# Fitting a helical minibinder to the strands of a PLAT domain protein

A surface built from β-strands poses an awkward chemical problem. Nonpolar side chains, which are best buried, lie beside polar ones, which need a partner if they are to give up their water. A helical binder has to satisfy both kinds from a fairly rigid backbone. The site considered here, made of strands and neighboring loops, belonged to a PLAT domain-containing protein from Strongyloidea, and the binder was a 67-residue miniprotein.

Target sequence: MTATAPSTSEDGTVTASNTTYSIAVRTSAVENAETAAFVFVQLIDEAGNKTDRMKLKCSLTHRKKYQRGHSDLFLLVDQPYLGRLKQIEVMHVVKDTADEAHHAWHCHSIMVLEHENFLLYRFPCGQWIGNADSVGISNLE

Starting binder: RDGDAAKLRSSVEEKNEKLARLFLKLREVLKSKNSEEKQKRIQELVDQIQAELDELDEEFEREEKRR

Co-folded model of the target and the binder:
Amino acid sequence: MTATAPSTSEDGTVTASNTTYSIAVRTSAVENAETAAFVFVQLIDEAGNKTDRMKLKCSLTHRKKYQRGHSDLFLLVDQPYLGRLKQIEVMHVVKDTADEAHHAWHCHSIMVLEHENFLLYRFPCGQWIGNADSVGISNLE
Amino acid sequence: RDGDAAKLRSSVEEKNEKLARLFLKLREVLKSKNSEEKQKRIQELVDQIQAELDELDEEFEREEKRR
């Protein structure tokens, strides 16, 4: 098994090609957990490689995103293939600072499925994320 | 080092594989032409995926409470 781990072939190396990530974002059911703001994510692998920061636009499950107790599913196609994910960085940006400058979103958890190797990652959040805040959430095995 | 994912609990591996198959099917459906049939298929797969995620969350909560 001492074959090299080349980054140029389609033999399944971690740096070889693009992949798709499926993301399930669960908003907590606690009072005032919901948000109408923008949510961005950035996936980070064990070596520190990162995707671009990506806005979660079209929920496949719900027309209105991030409502209490809801899970919103997103597909992020054509992403750079990373190694094993270590962390997801989540940024919450209020659309209109005059109306929602102090609004916070309570994210329960995020699950990420990497499609080339079918690896599922769990990111238990359980915290409030304020306006223009960015929170790094570590993978729970 | 690379053995830790392959050494995960057998039950977890089965659920991950089933979940991966559902997302793979969803990915395939998304490649097809836009239509009412496509949207219905997407919803069916999303419902199944949500059910699997809910089961995983329930198992985790039972494990945390068990002594």

All structures and effects below came from a predictive model rather than from experiment, and real binding may differ. Each mutant was made from, and compared with, the best design up to that point, called the parent. Every mutation was in the binder.

## The surfaces of the two helices

The starting design had no reliably predicted position on the target, so none of its residues could be assigned a contact.

The first mutant combined Leu24→Phe and Leu26→Glu in helix 1 with Asp57→Glu in helix 2, and was computed to be unfavorable. It introduced an aromatic ring, replaced a nonpolar side chain with a charged one and lengthened an acid. Like its parent, it could not be placed with confidence, so the loss could not be traced to a contact or to any one mutation.

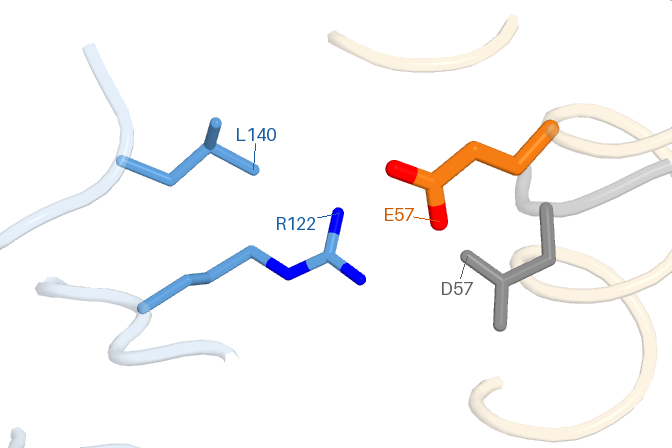
Asp57→Glu with target Arg122 and Leu140, the parent overlaid on the mutant's pose; the old side chain is gray, the new one orange and the target's residues blue. Each close-up shows one of several predicted models, with close polar atoms joined by dashes; the text follows the consensus of the predictions, so the two can differ.

Predicted affinity was also lower for Leu26→Phe in helix 1 together with Ile49→Met and Leu56→Tyr in helix 2. Branched aliphatic side chains gave way to two rings and a flexible thioether. Such groups can bury considerable surface, but no definite binding mode emerged.

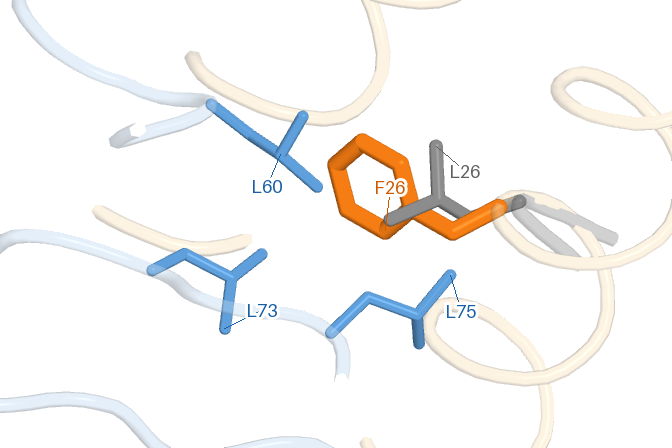
Leu26→Phe, shown with target Leu60, Leu73 and Leu75.

Asp57→Ala alone was predicted to be neutral, and the parent was kept. Alanine removed a negative charge from helix 2 and is generally a better helix former than aspartate, yet the binder's position remained uncertain.

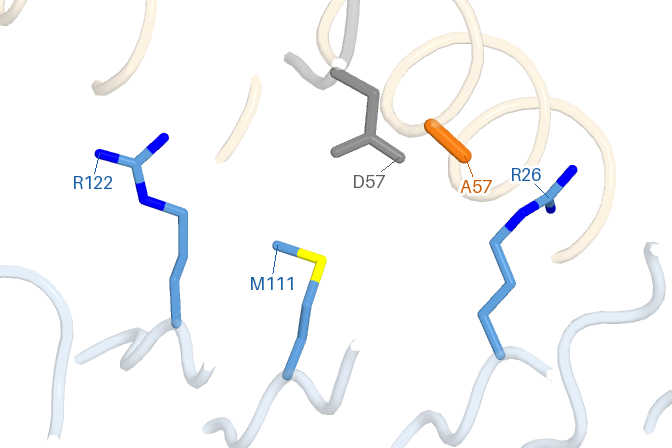
Asp57→Ala, shown with target Arg26, Met111 and Arg122.

In helix 1, Arg27→Trp was predicted to be damaging. A flexible, positively charged side chain became a broad, rigid indole. Neither version docked convincingly, which left no contacts to explain the result.

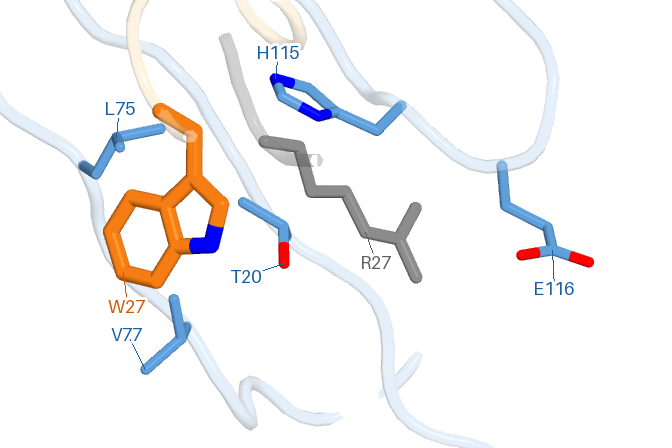
Arg27→Trp with target Thr20, Leu75, Val77, His115 and Glu116.

Asp4→Trp, Ala5→Tyr and Arg27→Thr together left predicted affinity about the same. Two aromatic groups near the start of helix 1 and a short polar side chain farther along did not settle the binder on the target. The set was not carried forward.

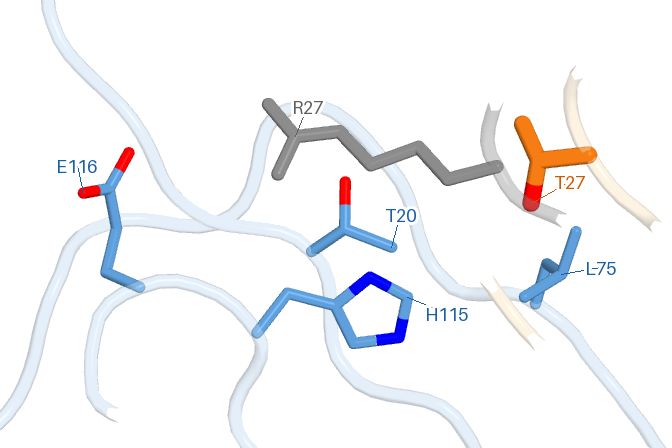
Arg27→Thr with target Thr20, Leu75, His115 and Glu116.

Ala20→Met was computed to be unfavorable. It replaced a methyl group on helix 1 with a much longer nonpolar chain, but the modelled complex was too uncertain to show why this was costly.

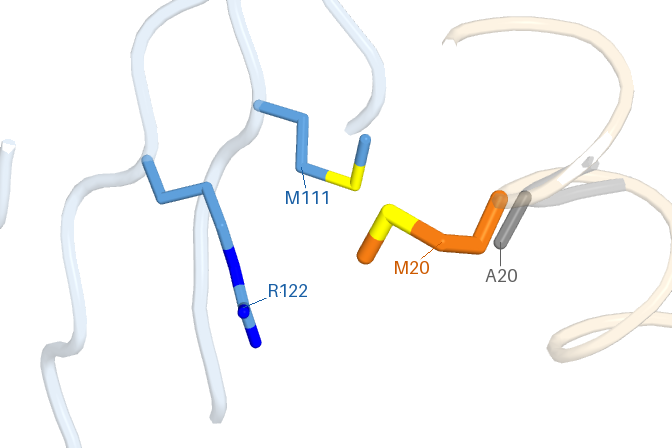
Ala20→Met with target Met111 and Arg122, the parent overlaid on the mutant's pose.

With Leu26→Trp, predicted affinity was again lower, and there was still no dependable binding geometry. Every mutant altered at this helix 1 position had fared worse than the parent, although only this one tested the position alone.

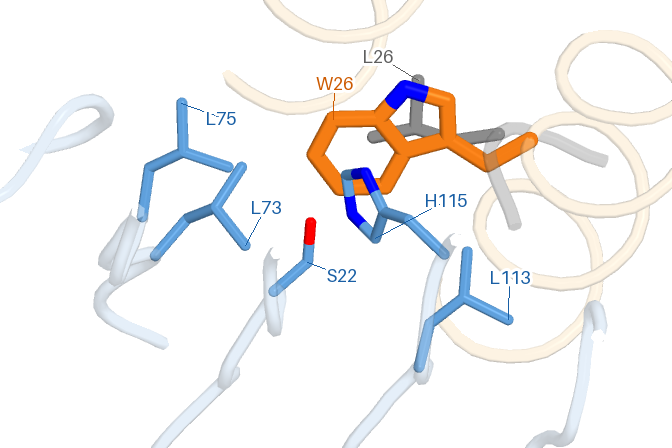
Leu26→Trp with target Ser22, Leu73, Leu75, Leu113 and His115, the parent superimposed on the mutant's pose.

The combination of Phe23→His, Arg27→His and Leu30→Trp was predicted to be damaging. These positions lay on successive turns of helix 1, so the mutant rebuilt one stripe of its surface with two polar imidazoles and an indole. No trustworthy contacts appeared, and the three effects could not be separated.

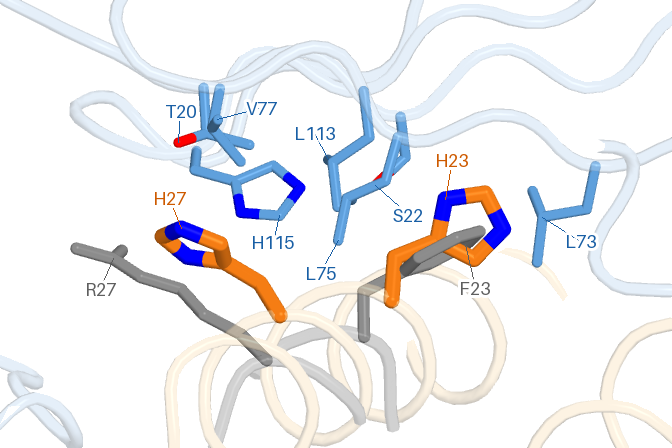
Phe23→His and Arg27→His with target Thr20, Ser22, Leu73, Leu75, Val77, Leu113 and His115.

Asp2→Trp, Asp4→Trp and Phe23→Met, all in helix 1, were predicted to be tolerated, with no clear gain. This mutant did have contacts that could be described. Met23 rested against target Ser22, Leu73 and His115, whereas neither tryptophan touched the target consistently. That suggested that the N-terminal end of the helix lay outside the interface, where added nonpolar surface would contribute little. The starting design remained the parent.

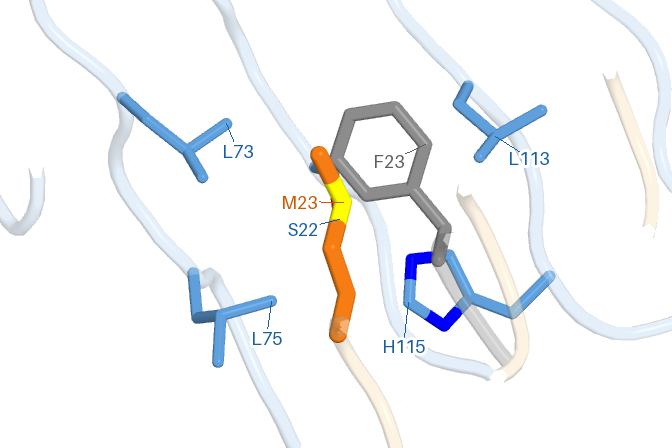
Phe23→Met with target Ser22, Leu73, Leu75, Leu113 and His115.

## The target's strands and flanking loops

Asn16→Arg and Arg27→Tyr in helix 1, made together with Gln50→Lys in helix 2, were computed to be strongly favorable. Where the parent had no settled position, the mutant engaged the target with both helices. Arg16 lay against target Leu120 and hydrogen-bonded to its backbone. Tyr27 formed a hydrogen bond to target Thr20 and packed against that residue, Leu75, Val77 and His115. Lys50 leaned on Thr61 in a target loop.

Each new side chain joined a hydrocarbon body to a polar tip, which plausibly suited this mixed surface. Tyrosine, for example, can cover leucine and valine with its ring while offering a hydroxyl to threonine. The earlier mutants with tryptophan, threonine or histidine at position 27 had brought no gain, but they also lacked Arg16 and Lys50, so the credit belonged to the set. All three mutations were carried forward in the new parent.

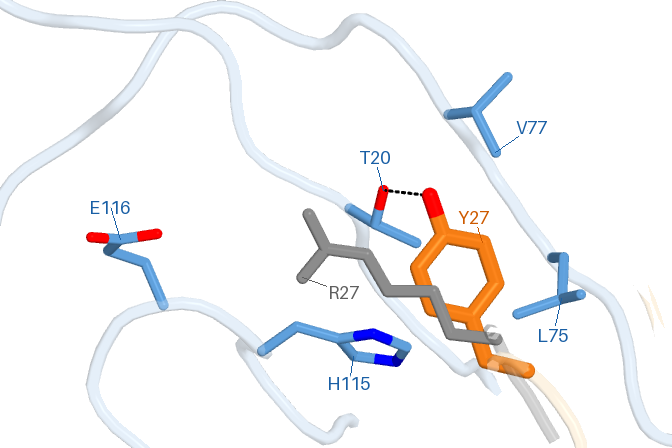
Arg27→Tyr with target Thr20, Leu75, Val77, His115 and Glu116.

Ala20→Leu, made in this parent, gave a much lower predicted affinity. The alanine had sat against target Leu113 and Phe118, and with leucine the binder no longer held a defined position. A nonpolar neighborhood does not always have spare room. Helix 1 probably approached the strands too closely here for a larger side chain, a reading consistent with the earlier result for methionine.

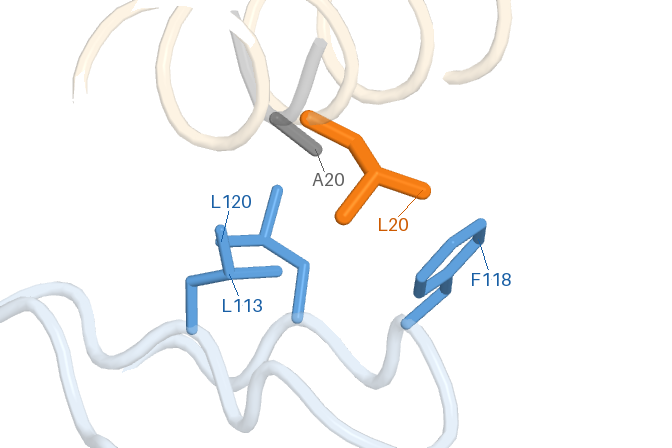
Ala20→Leu with target Leu113, Phe118 and Leu120.

In helix 2, Leu53→Ile was predicted to be severely damaging. Leu53 had contacted target Ala24 and Ser71, whereas the mutant could not be reliably docked. The two side chains are isomers, so shape was a likelier cause than size. Isoleucine branches next to the backbone, which makes it less comfortable in a helix and may have spoiled the fit over these small target residues.

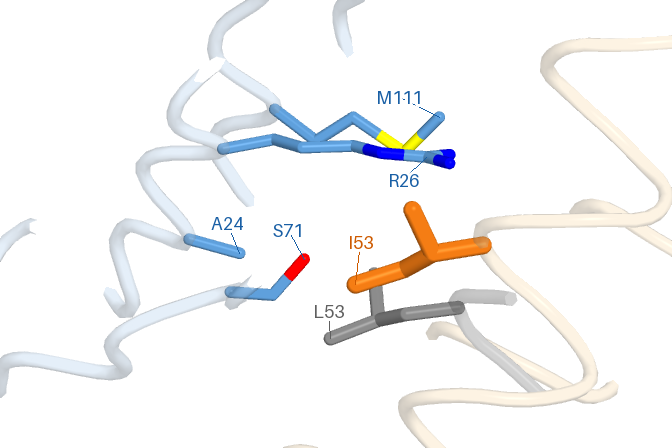
Leu53→Ile with target Ala24, Arg26, Ser71 and Met111.

Phe23→Tyr in helix 1 was computed to be highly unfavorable. The phenyl ring had nestled among target Ser22, Leu73 and Leu113, and adding a single hydroxyl left the whole complex uncertain. The hydroxyl may have crowded this largely nonpolar spot, or faced burial without a well-placed partner. By contrast, the tyrosine one turn away at position 27 had found a hydrogen bond in the parent.

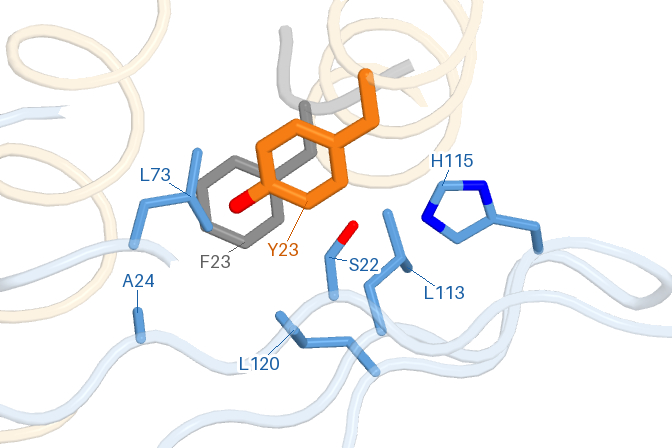
Phe23→Tyr with target Ser22, Ala24, Leu73, Leu113, His115 and Leu120.

Predicted affinity was far lower after Lys50→Asn. Lysine had extended from helix 2 to target Thr61, and without it the model lost its clear binding mode. Asparagine is shorter, uncharged and a poor helix former, and any of these differences could have mattered. The result showed that the parent was sensitive to position 50, though not how much of the earlier gain had come from lysine.

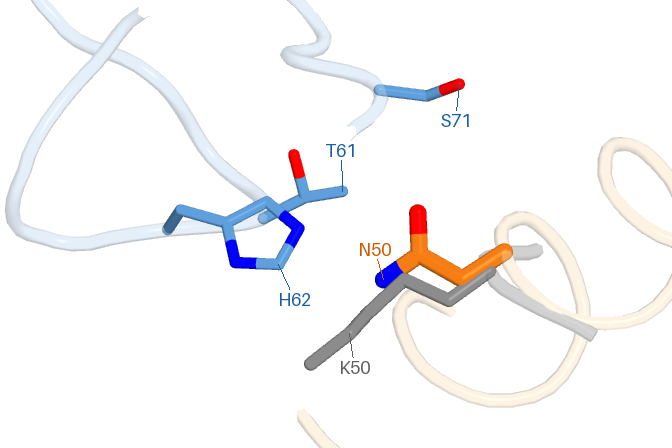
Lys50→Asn with target Thr61, His62 and Ser71, the mutant overlaid on the parent's pose.

## Around target Arg122 and Phe118

Phe60→Tyr, toward the end of helix 2, was predicted to be highly advantageous and was adopted into the parent. Both rings packed against target Arg122, so the direct contacts did not explain the gain. An aromatic ring can interact favorably with arginine's guanidinium group, and a hydroxyl may have suited these charged surroundings, although no hydrogen bond from Tyr60 to the target was seen. The same chemical change had thus produced opposite predictions at positions 23 and 60.

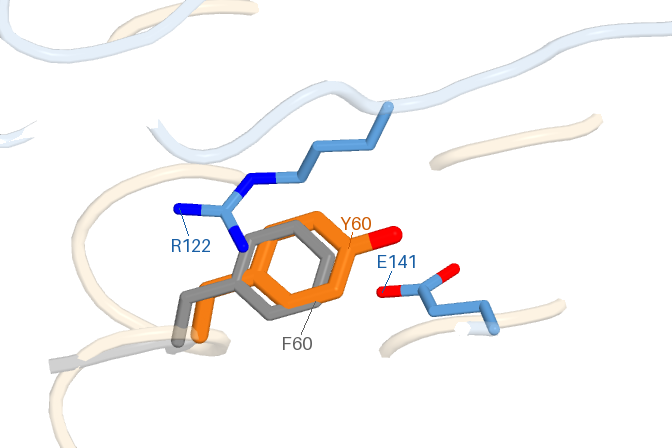
Phe60→Tyr with target Arg122 and Glu141.

Glu17→Asn, Leu24→Ile and Lys25→Glu in helix 1 left predicted affinity essentially unchanged. Residue 17 only grazed target Phe118 in either form, and residue 25 made no lasting contact with either charge. Ile24 met target Leu113, His115 and Phe118, just as leucine had. The mutant apparently preserved the interface without adding to it, and the parent was retained.

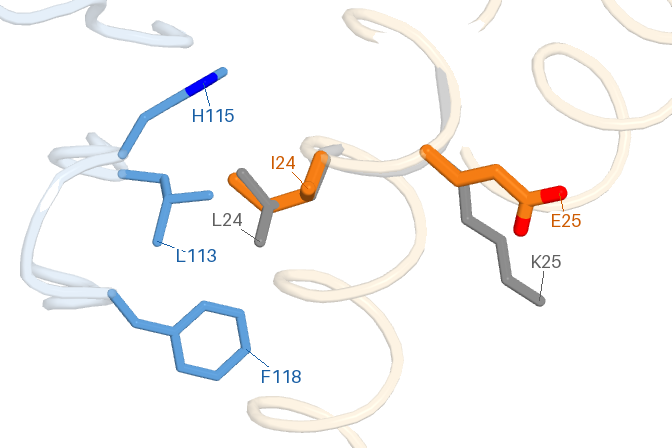
Leu24→Ile and Lys25→Glu with target Leu113, His115 and Phe118.

On its own, Leu24→Ile was predicted to be tolerated but offered no advantage, and it was not kept. The contacts with target Leu113, His115 and Phe118 again survived. Position 24 seemed to accept either branching pattern, unlike position 53, so whether this exchange was conservative depended on its setting.

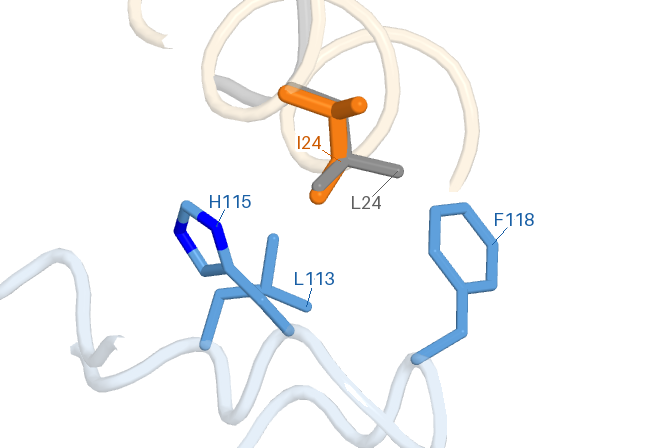
Leu24→Ile alone, with target Leu113, His115 and Phe118.

## The interface as a whole

The best design carried Asn16→Arg, Arg27→Tyr, Gln50→Lys and Phe60→Tyr. Its predicted affinity was far higher than that of the starting binder, and its interface was modelled with confidence.

Final binder: RDGDAAKLRSSVEEKREKLARLFLKLYEVLKSKNSEEKQKRIQELVDQIKAELDELDEEYEREEKRR

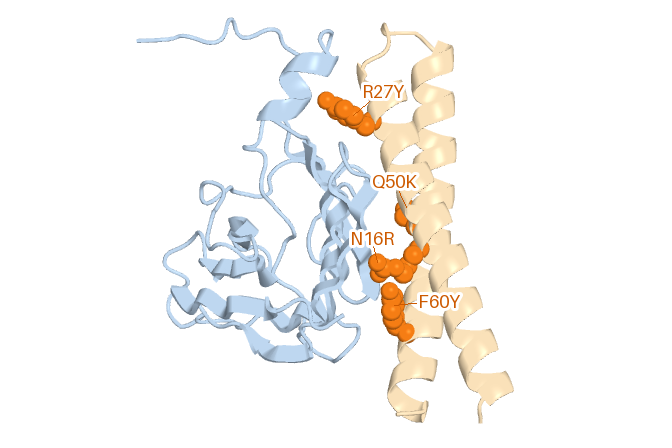
The final complex, with the target pale blue, the binder pale orange and the side chains that differ from the start shown as orange spheres.

The predictions favored a closely fitted nonpolar center. On helix 1, Ala20 and Leu24 covered target Leu113 and Phe118, and Phe23 lay among target Ser22, Leu73 and Leu113. On helix 2, Ile49 met target Leu73 and Leu53 met target Ala24. Leu19 and Leu56, one from each helix, both touched target Met111.

Around that center, the predictions favored long or aromatic side chains with polar ends. In the final model, Arg16 bonded to the backbone of target Leu120 and formed a salt bridge with target Glu141. Tyr27 hydrogen-bonded to target Thr20, Lys50 bonded to the backbone of target Thr61 while touching His62 beside it, and Tyr60 lay against target Arg122. The binder's Asp54 and Asp57 both paired with target Arg26, although neither was mutated once this binding mode had appeared.

The changes to avoid, according to the predictions, were extra bulk at position 20, a hydroxyl on the ring at 23, a short amide at 50 and β-branched isoleucine at 53. Mutants with aromatic groups near the N-terminus gained nothing. The preferred binder had a small residue at 20, phenylalanine at 23, leucine or isoleucine at 24 and leucine at 53, bordered by long basic side chains at 16 and 50 and tyrosines at 27 and 60.